# Side-chain swaps in a minibinder against an actinomycete ribonuclease

The starting design was a 63-residue minibinder whose two helices lay mostly against loops of a ribonuclease from Actinomycetes. Every structure and binding outcome here was computed, and nothing was measured.

Target: MQTRQRPRRLWAKRLGVTASVFVSALGISALTTPANASTYDSCTVSGCSAARSANSIWQSDGYPGTRGWYDWPDGQCNFAGGTYYNNDGQLPAGDSFQEYDVYPRACGAHRDAYRIVVDLDTGEVWYSPDHYSDFYHL

Starting design: QSLEEELREEFRAFMRAFSIALYDYFDRHMPGATDQEYQRVASKYRAIFRREFEELLRELRAQ

Predicted complex (target, then binder):
């Protein structure tokens, strides 16, 4: 189980570390989702149950980071996609993410668009039914 | 609901369809593309479309 840690920035010390305050004053670390992009706080759309089930199996596999096909129950396979780069900025900035397929299939088969994304820094998991246009928190 | 809200909903539907279609094209027809290259290209064009959509809204408000 990964322990979340966000360094507390305890300022207001009498000596004050001006460099840290200067960086905080820039305020660029705030995540902004463009008004026309969608990231949702919960998952009640079609496919959420399958995403949670897949996540349980990926978690029991240790969230493998190497891109490729992995064994799945019932003689099937599923695909670990490796790094999700968060280039749109819809998920927390500065975190590291990995992507995984939801629906198992024959090893080497063409992949569909359904994904989960795991935040390695927080342990939060997101579902995308539309290949990264929308994200639903699991 | 305002015309702007209706346009935003239609734009979101366009973005979903674009994202799915682009992935399906890469998966079926671009086996040599790296995953990082796919993700960069997809994100680039989503950003372009978002910028252009906001410009469209600005033009409509100026009418």

On binder helix 1, R16, I20, Y23 and D27 faced target segments H110–R115 and D130–D134. On helix 2, D35 paired with target R67, Y38 met target H131, and Q36, Q39 and S43 followed the target's T83–D88 loop. Binder R46 and R50 formed salt bridges with target D88. Each mutant was made from the baseline, the best design so far, and compared with it.

## 1. S19E and Q39I

Binder S19 only grazed target D130, H131 and S133, while Q39 hydrogen-bonded to the backbone of target T83 and Y85 and lay against Y84 and Y85. The swaps were predicted to weaken binding greatly, and the mutant could not be placed reliably. Isoleucine cannot make glutamine's side-chain hydrogen bonds, and E19 may have repelled target D130.

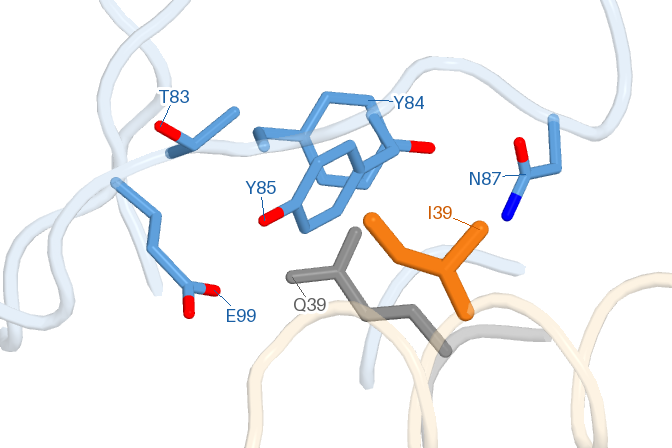
Q39I laid onto the earlier pose near target T83, Y84 and Y85, with the old side chain gray, the new one orange and target residues blue. These views use one predicted model apiece and draw its polar contacts as dashes; the discussion ignores those that don't recur across predictions.

## 2. Q36E

Binder Q36, on helix 2, rested against target Y85. The swap was computed to be favorable and entered the baseline. In a shifted pose, E36 kept that contact and added a hydrogen bond to the tyrosine, while binder R8 reached target A35. A carboxylate is a strong hydrogen-bond acceptor, which may explain the gain.

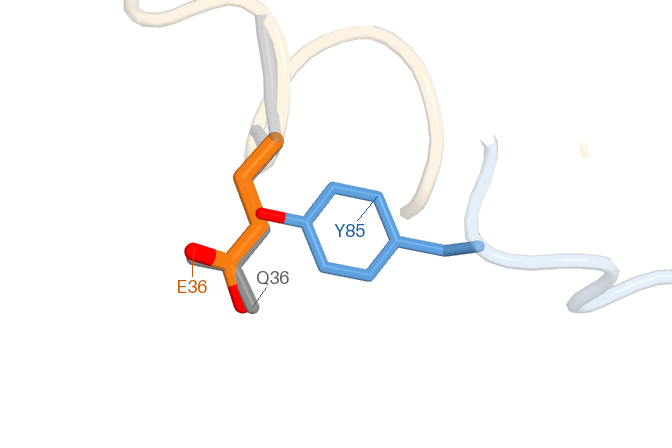
Q36E beside target Y85, with the old binder laid onto the new pose.

## 3. S43A

Binder S43 hydrogen-bonded to the backbone of target N87 and D88 and to the D88 side chain. The predicted effect was neutral, so the baseline stood. A43 lost those bonds but still touched target N87, suggesting that the hydroxyl added little net benefit.

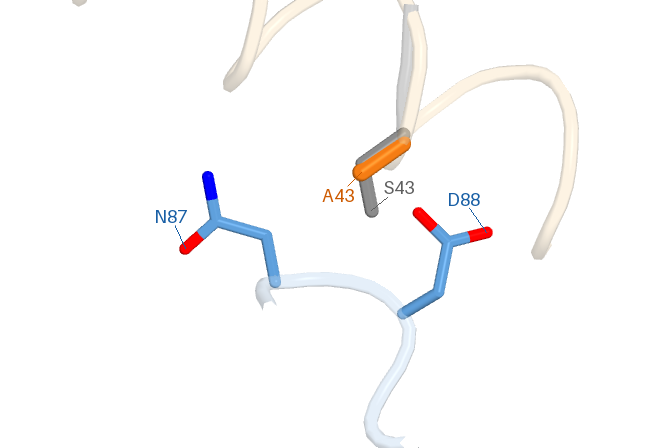
S43A beside target N87 and D88.

## 4. R16K and Y23K

Binder R16 touched target D130 and formed a salt bridge with D134. Binder Y23 lay against target R111, D112 and H131 and hydrogen-bonded to R115. This pair was computed to be strongly unfavorable. K16 lost the salt bridge, and K23, although bonded to the target R111 backbone, brought positive charge near R115. Either change could have been costly.

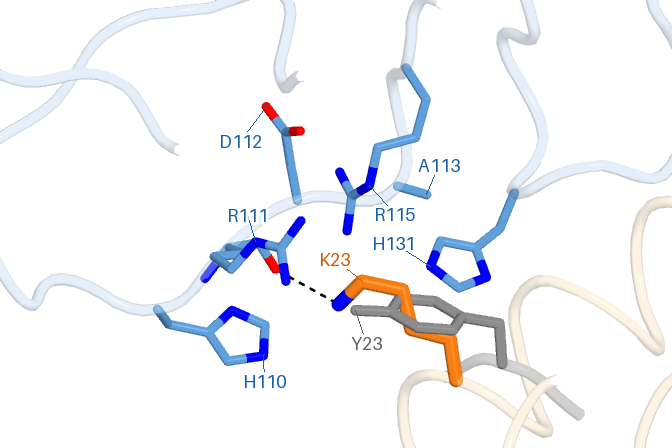
Y23K among target R111, D112, A113, R115 and H131.

## 5. E52Q

Binder E52, on helix 2, had no lasting contact with the target. Predicted binding was essentially unchanged, and the swap was dropped. Q52 found no partner either, so the charge probably mattered little there.

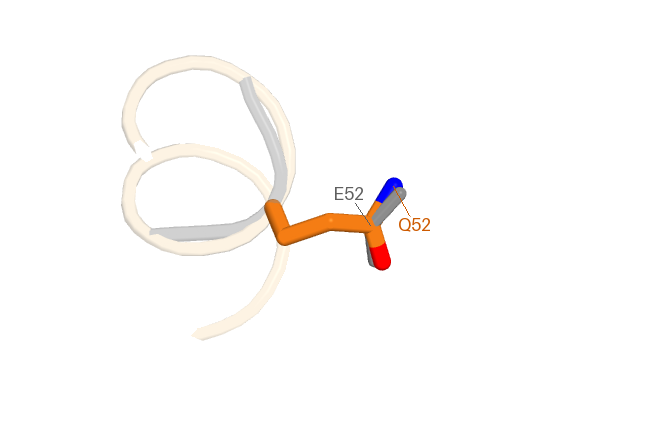
E52Q with the old binder laid onto the new pose and no target residue near enough to draw.

## 6. Q39E and S43P

Binder Q39 and S43 both hydrogen-bonded to the backbone of the target's T83–D88 loop. The predicted effect was strongly negative. E39 lost the glutamine's bonds and sat near the like charge of target E99, while binder E36 left target Y85. P43 touched target N87 and D88 without bonding. Charge repulsion, distortion of helix 2 by proline, or both may have been responsible.

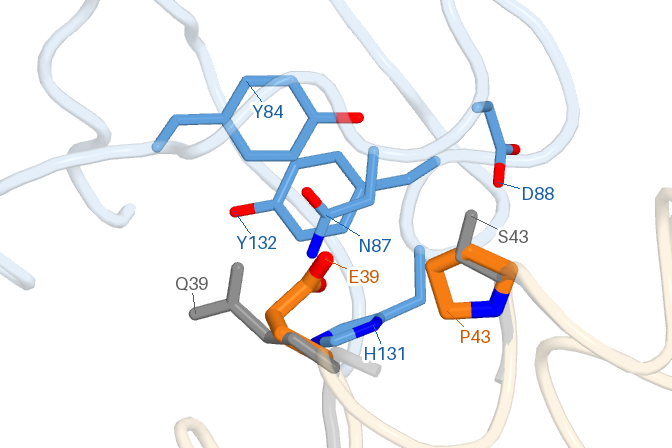
Q39E and S43P near target Y84, N87, D88 and Y132, with the old binder laid onto the new pose.

## 7. R12K

Binder R12, on helix 1, merely brushed target T33, P34 and A35. The swap was computed to be neutral and was not kept. K12 made similarly faint contact with target A37 and Y40, consistent with a peripheral position.

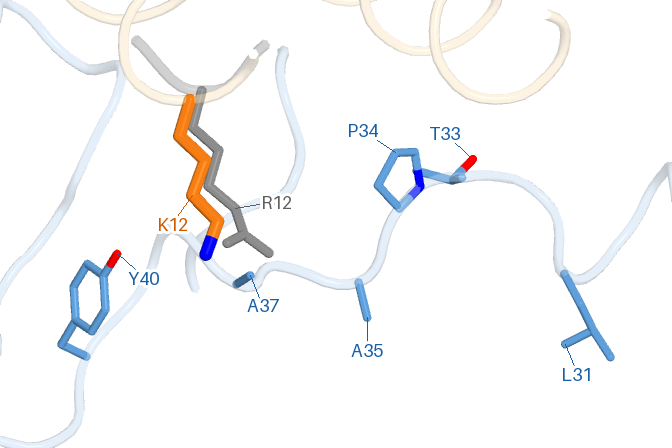
R12K near target T33, P34, A35, A37 and Y40.

## 8. Q39M and Q63I

Binder Q39 held the backbone of target T83 and Y85, whereas the binder's terminal Q63 had no regular partner. The mutant was predicted to weaken binding sharply. M39 lay against target Y132 instead, I63 skimmed target R8, and binder D35 lost its salt bridge to target R67. Losing the amide at 39 seemed the likelier cause, though it was not tested alone.

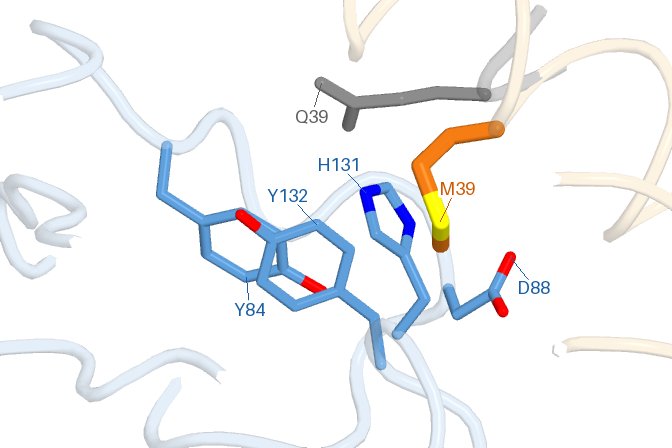
Q39M near target Y84, D88 and Y132, with the old binder laid onto the new pose.

## 9. A13I

Binder A13, on helix 1, made no consistent target contact. The predicted effect was negative. I13 made none either, and binder R16 even gained a salt bridge to target D130 as the pose moved. The contacts did not explain the loss.

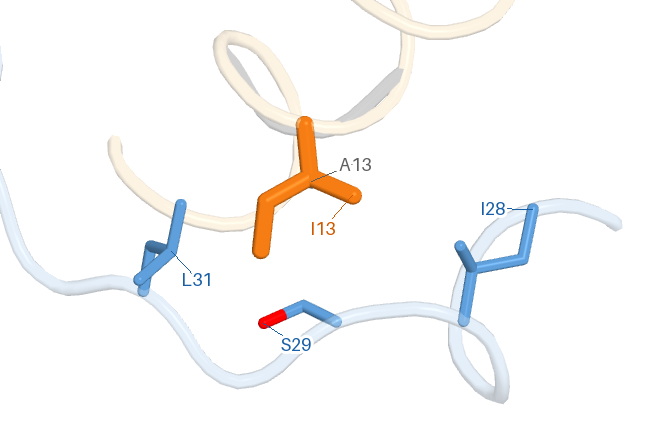
A13I near target I28, S29 and L31, with the old binder laid onto the new pose.

## 10. R16S and D27Q

Binder R16 lay against target D130 and D134, and binder D27 hydrogen-bonded to target H110 and the R111 backbone. Together the swaps were predicted to strengthen binding, and both joined Q36E in the baseline.

S16 gave up the salt bridge to target D134 but hydrogen-bonded to D130. Q27 kept the aspartate's bonds and also settled against target R111. Binder D24 gained a hydrogen bond to target H110 and binder R46 reached target S133, although binder R8 and Y23 left target A35 and D112, respectively. A shorter residue at 16 and a longer, neutral one at 27 may have seated helix 1 better, but neither could be credited alone.

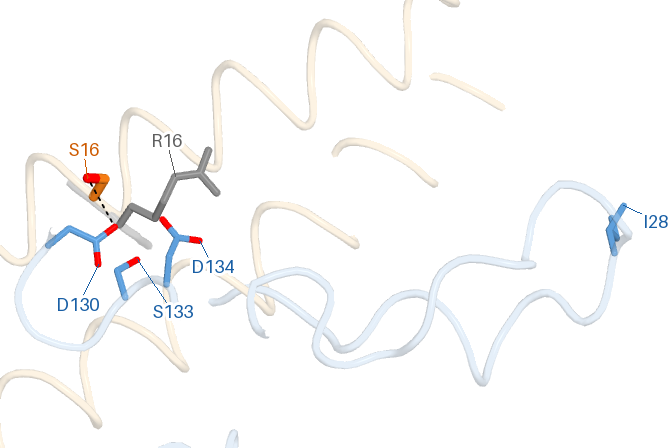
R16S beside target D130, S133 and D134.

## 11. I20V and S43A

Binder I20 nestled against target A113 and D130, while binder S43 bonded to target N87 and D88. Computed binding stayed about level, and neither swap was adopted. V20 preserved the isoleucine's contacts, and A43 touched only target N87. A smaller β-branched side chain apparently sufficed at 20.

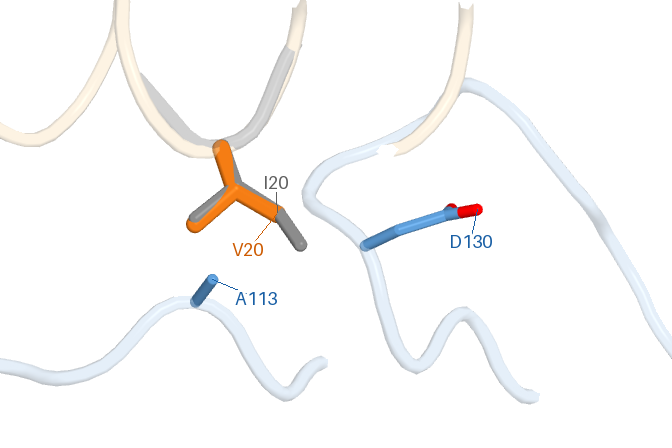
I20V beside target A113 and D130, with the old binder laid onto the new pose.

## 12. I20L and R46Q

Binder I20 contacted target A113 and D130, and binder R46 paired with target D88 while touching S133. The combination was computed to be highly unfavorable. L20 lost target A113, Q46 scarcely reached target D88, and binder D24 lost its bond to target H110. Both the missing salt bridge and leucine's different branching were plausible causes.

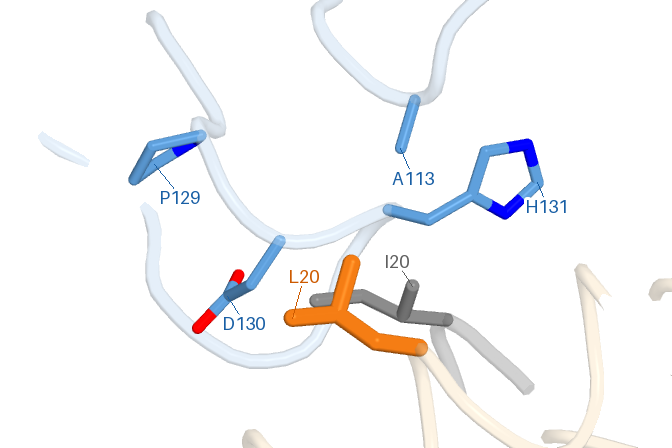
I20L among target A113, P129, D130 and H131.

## 13. S43A

In the current baseline, binder S43 still hydrogen-bonded to target N87 and D88. The swap made no appreciable predicted difference, and serine stayed. A43 rested against both residues, and binder Y23 gained a hydrogen bond to target R111. The serine's bonds may only have repaid the cost of removing water from its hydroxyl.

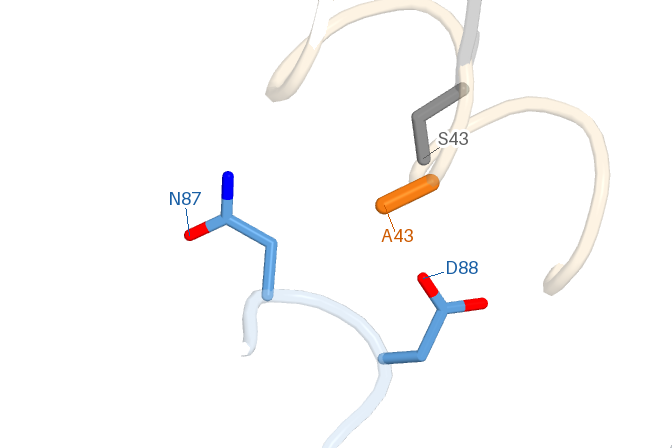
S43A next to target N87 and D88.

## 14. I20N

Binder I20 offered a nonpolar surface to target A113 and D130. Asparagine was predicted to weaken binding. N20 retained only target D130, and the shifted pose broke the bond from binder D24 to target H110. A polar amide was probably a poor match for the methyl group of target A113.

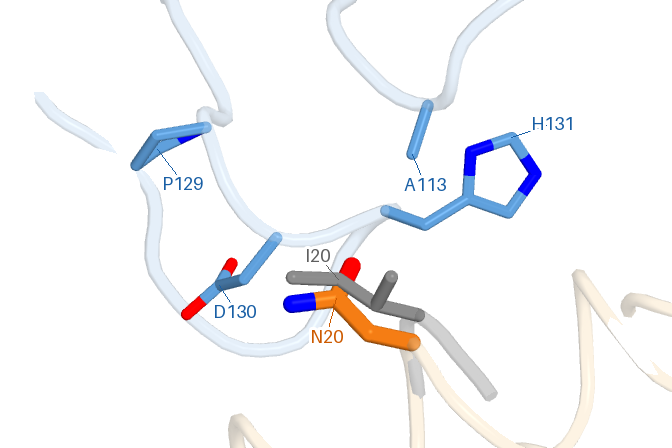
I20N among target A113, P129, D130 and H131.

## 15. V41I

Binder V41, on helix 2, lacked any persistent target contact. With a neutral predicted effect, the swap was set aside. I41 also stayed out of the interface, and a new salt bridge between binder R12 and target D134 brought no evident benefit.

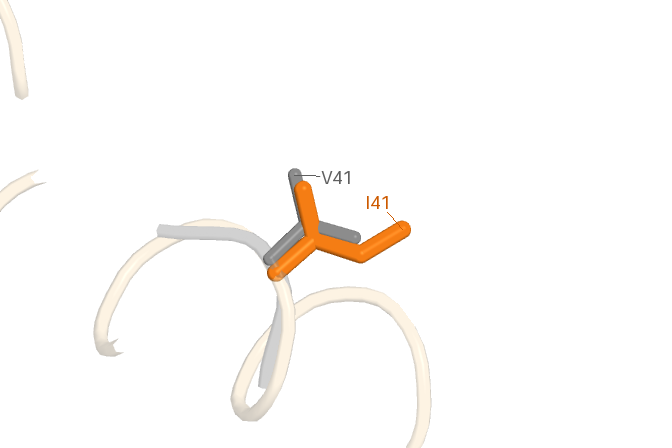
V41I, with no target residue close enough to show.

## 16. Q27W and R46F

Binder Q27 hydrogen-bonded to target H110 and the R111 backbone, and binder R46 paired with target D88. The predicted effect was large and negative. No trustworthy placement emerged, so the new contacts were unknown. Bulky aromatic rings presumably could not replace the polar interactions at one or both sites.

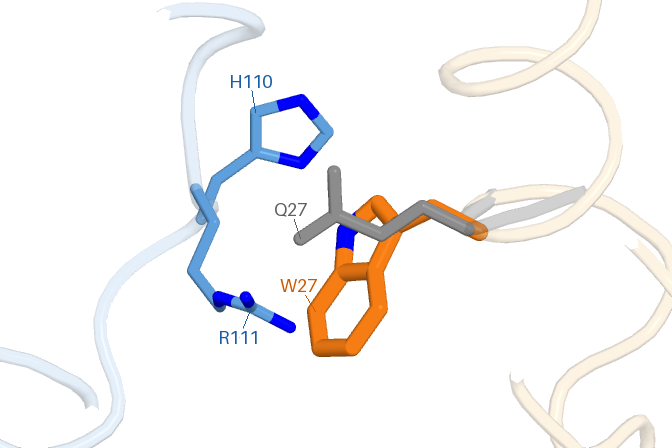
Q27W laid onto the earlier pose beside target H110 and R111.

## 17. E36M and R46N

Binder E36 touched target Y85, by now without its hydrogen bond, and binder R46 engaged target D88 and S133. These swaps were computed to be very unfavorable. M36 still touched target Y85, while N46 replaced the salt bridge to target D88 with a hydrogen bond. Binder I20 and D24 lost target A113 and H110, respectively. The missing charge at 46 was a likely cause, though M36 may have contributed.

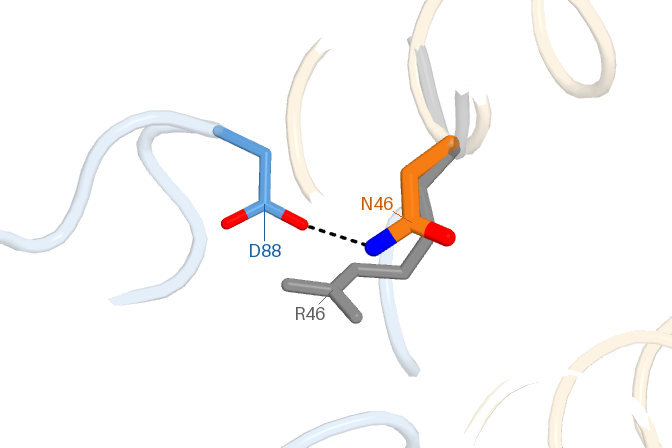
R46N beside target D88, with the old binder laid onto the new pose.

## The final design and what the target wants

The best design was mutant 10, carrying R16S, D27Q and Q36E. It was predicted to bind far better than the start, with a confidently modelled interface.

Final design: QSLEEELREEFRAFMSAFSIALYDYFQRHMPGATDEEYQRVASKYRAIFRREFEELLRELRAQ

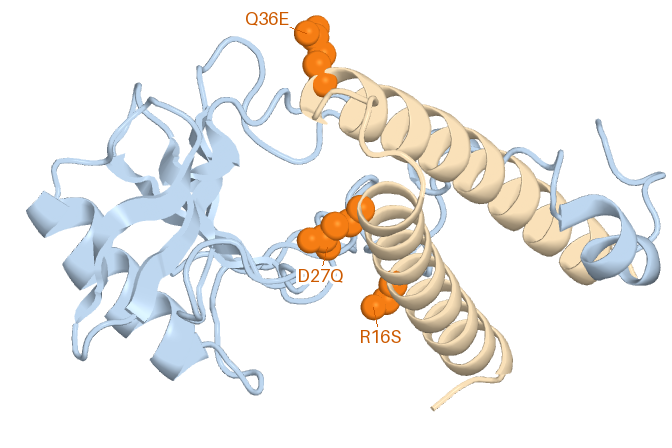
The final complex, with the target pale blue, the binder pale orange and the swapped side chains S16, Q27 and E36 as orange spheres.

On binder helix 1, the predictions favored a small hydrogen-bonding residue at 16, facing target D130, together with glutamine at 27, facing target H110 and R111. Position 20 did best with a nonpolar, β-branched side chain that reached target A113. The best design also kept tyrosines at 23 and 38 against target H131, though 38 was never varied.

On helix 2, they favored glutamate at 36 beside target Y85, glutamine at 39 to bond with the target backbone, and arginine at 46 to pair with target D88. Every mutant altering 39 or 46 fared much worse, but each carried a second swap. Position 43 accepted serine or alanine. The salt bridges from binder D35 and R50 were retained but not tested directly.

The predictions argued against asparagine at 20 and isoleucine at 13. Less directly, they disfavored positive charge near target R115, added negative charge near target E99, proline within helix 2, and aromatic rings replacing the polar residues at binder 27 and 46. Conservative swaps at binder 12, 41 and 52 offered no predicted gain.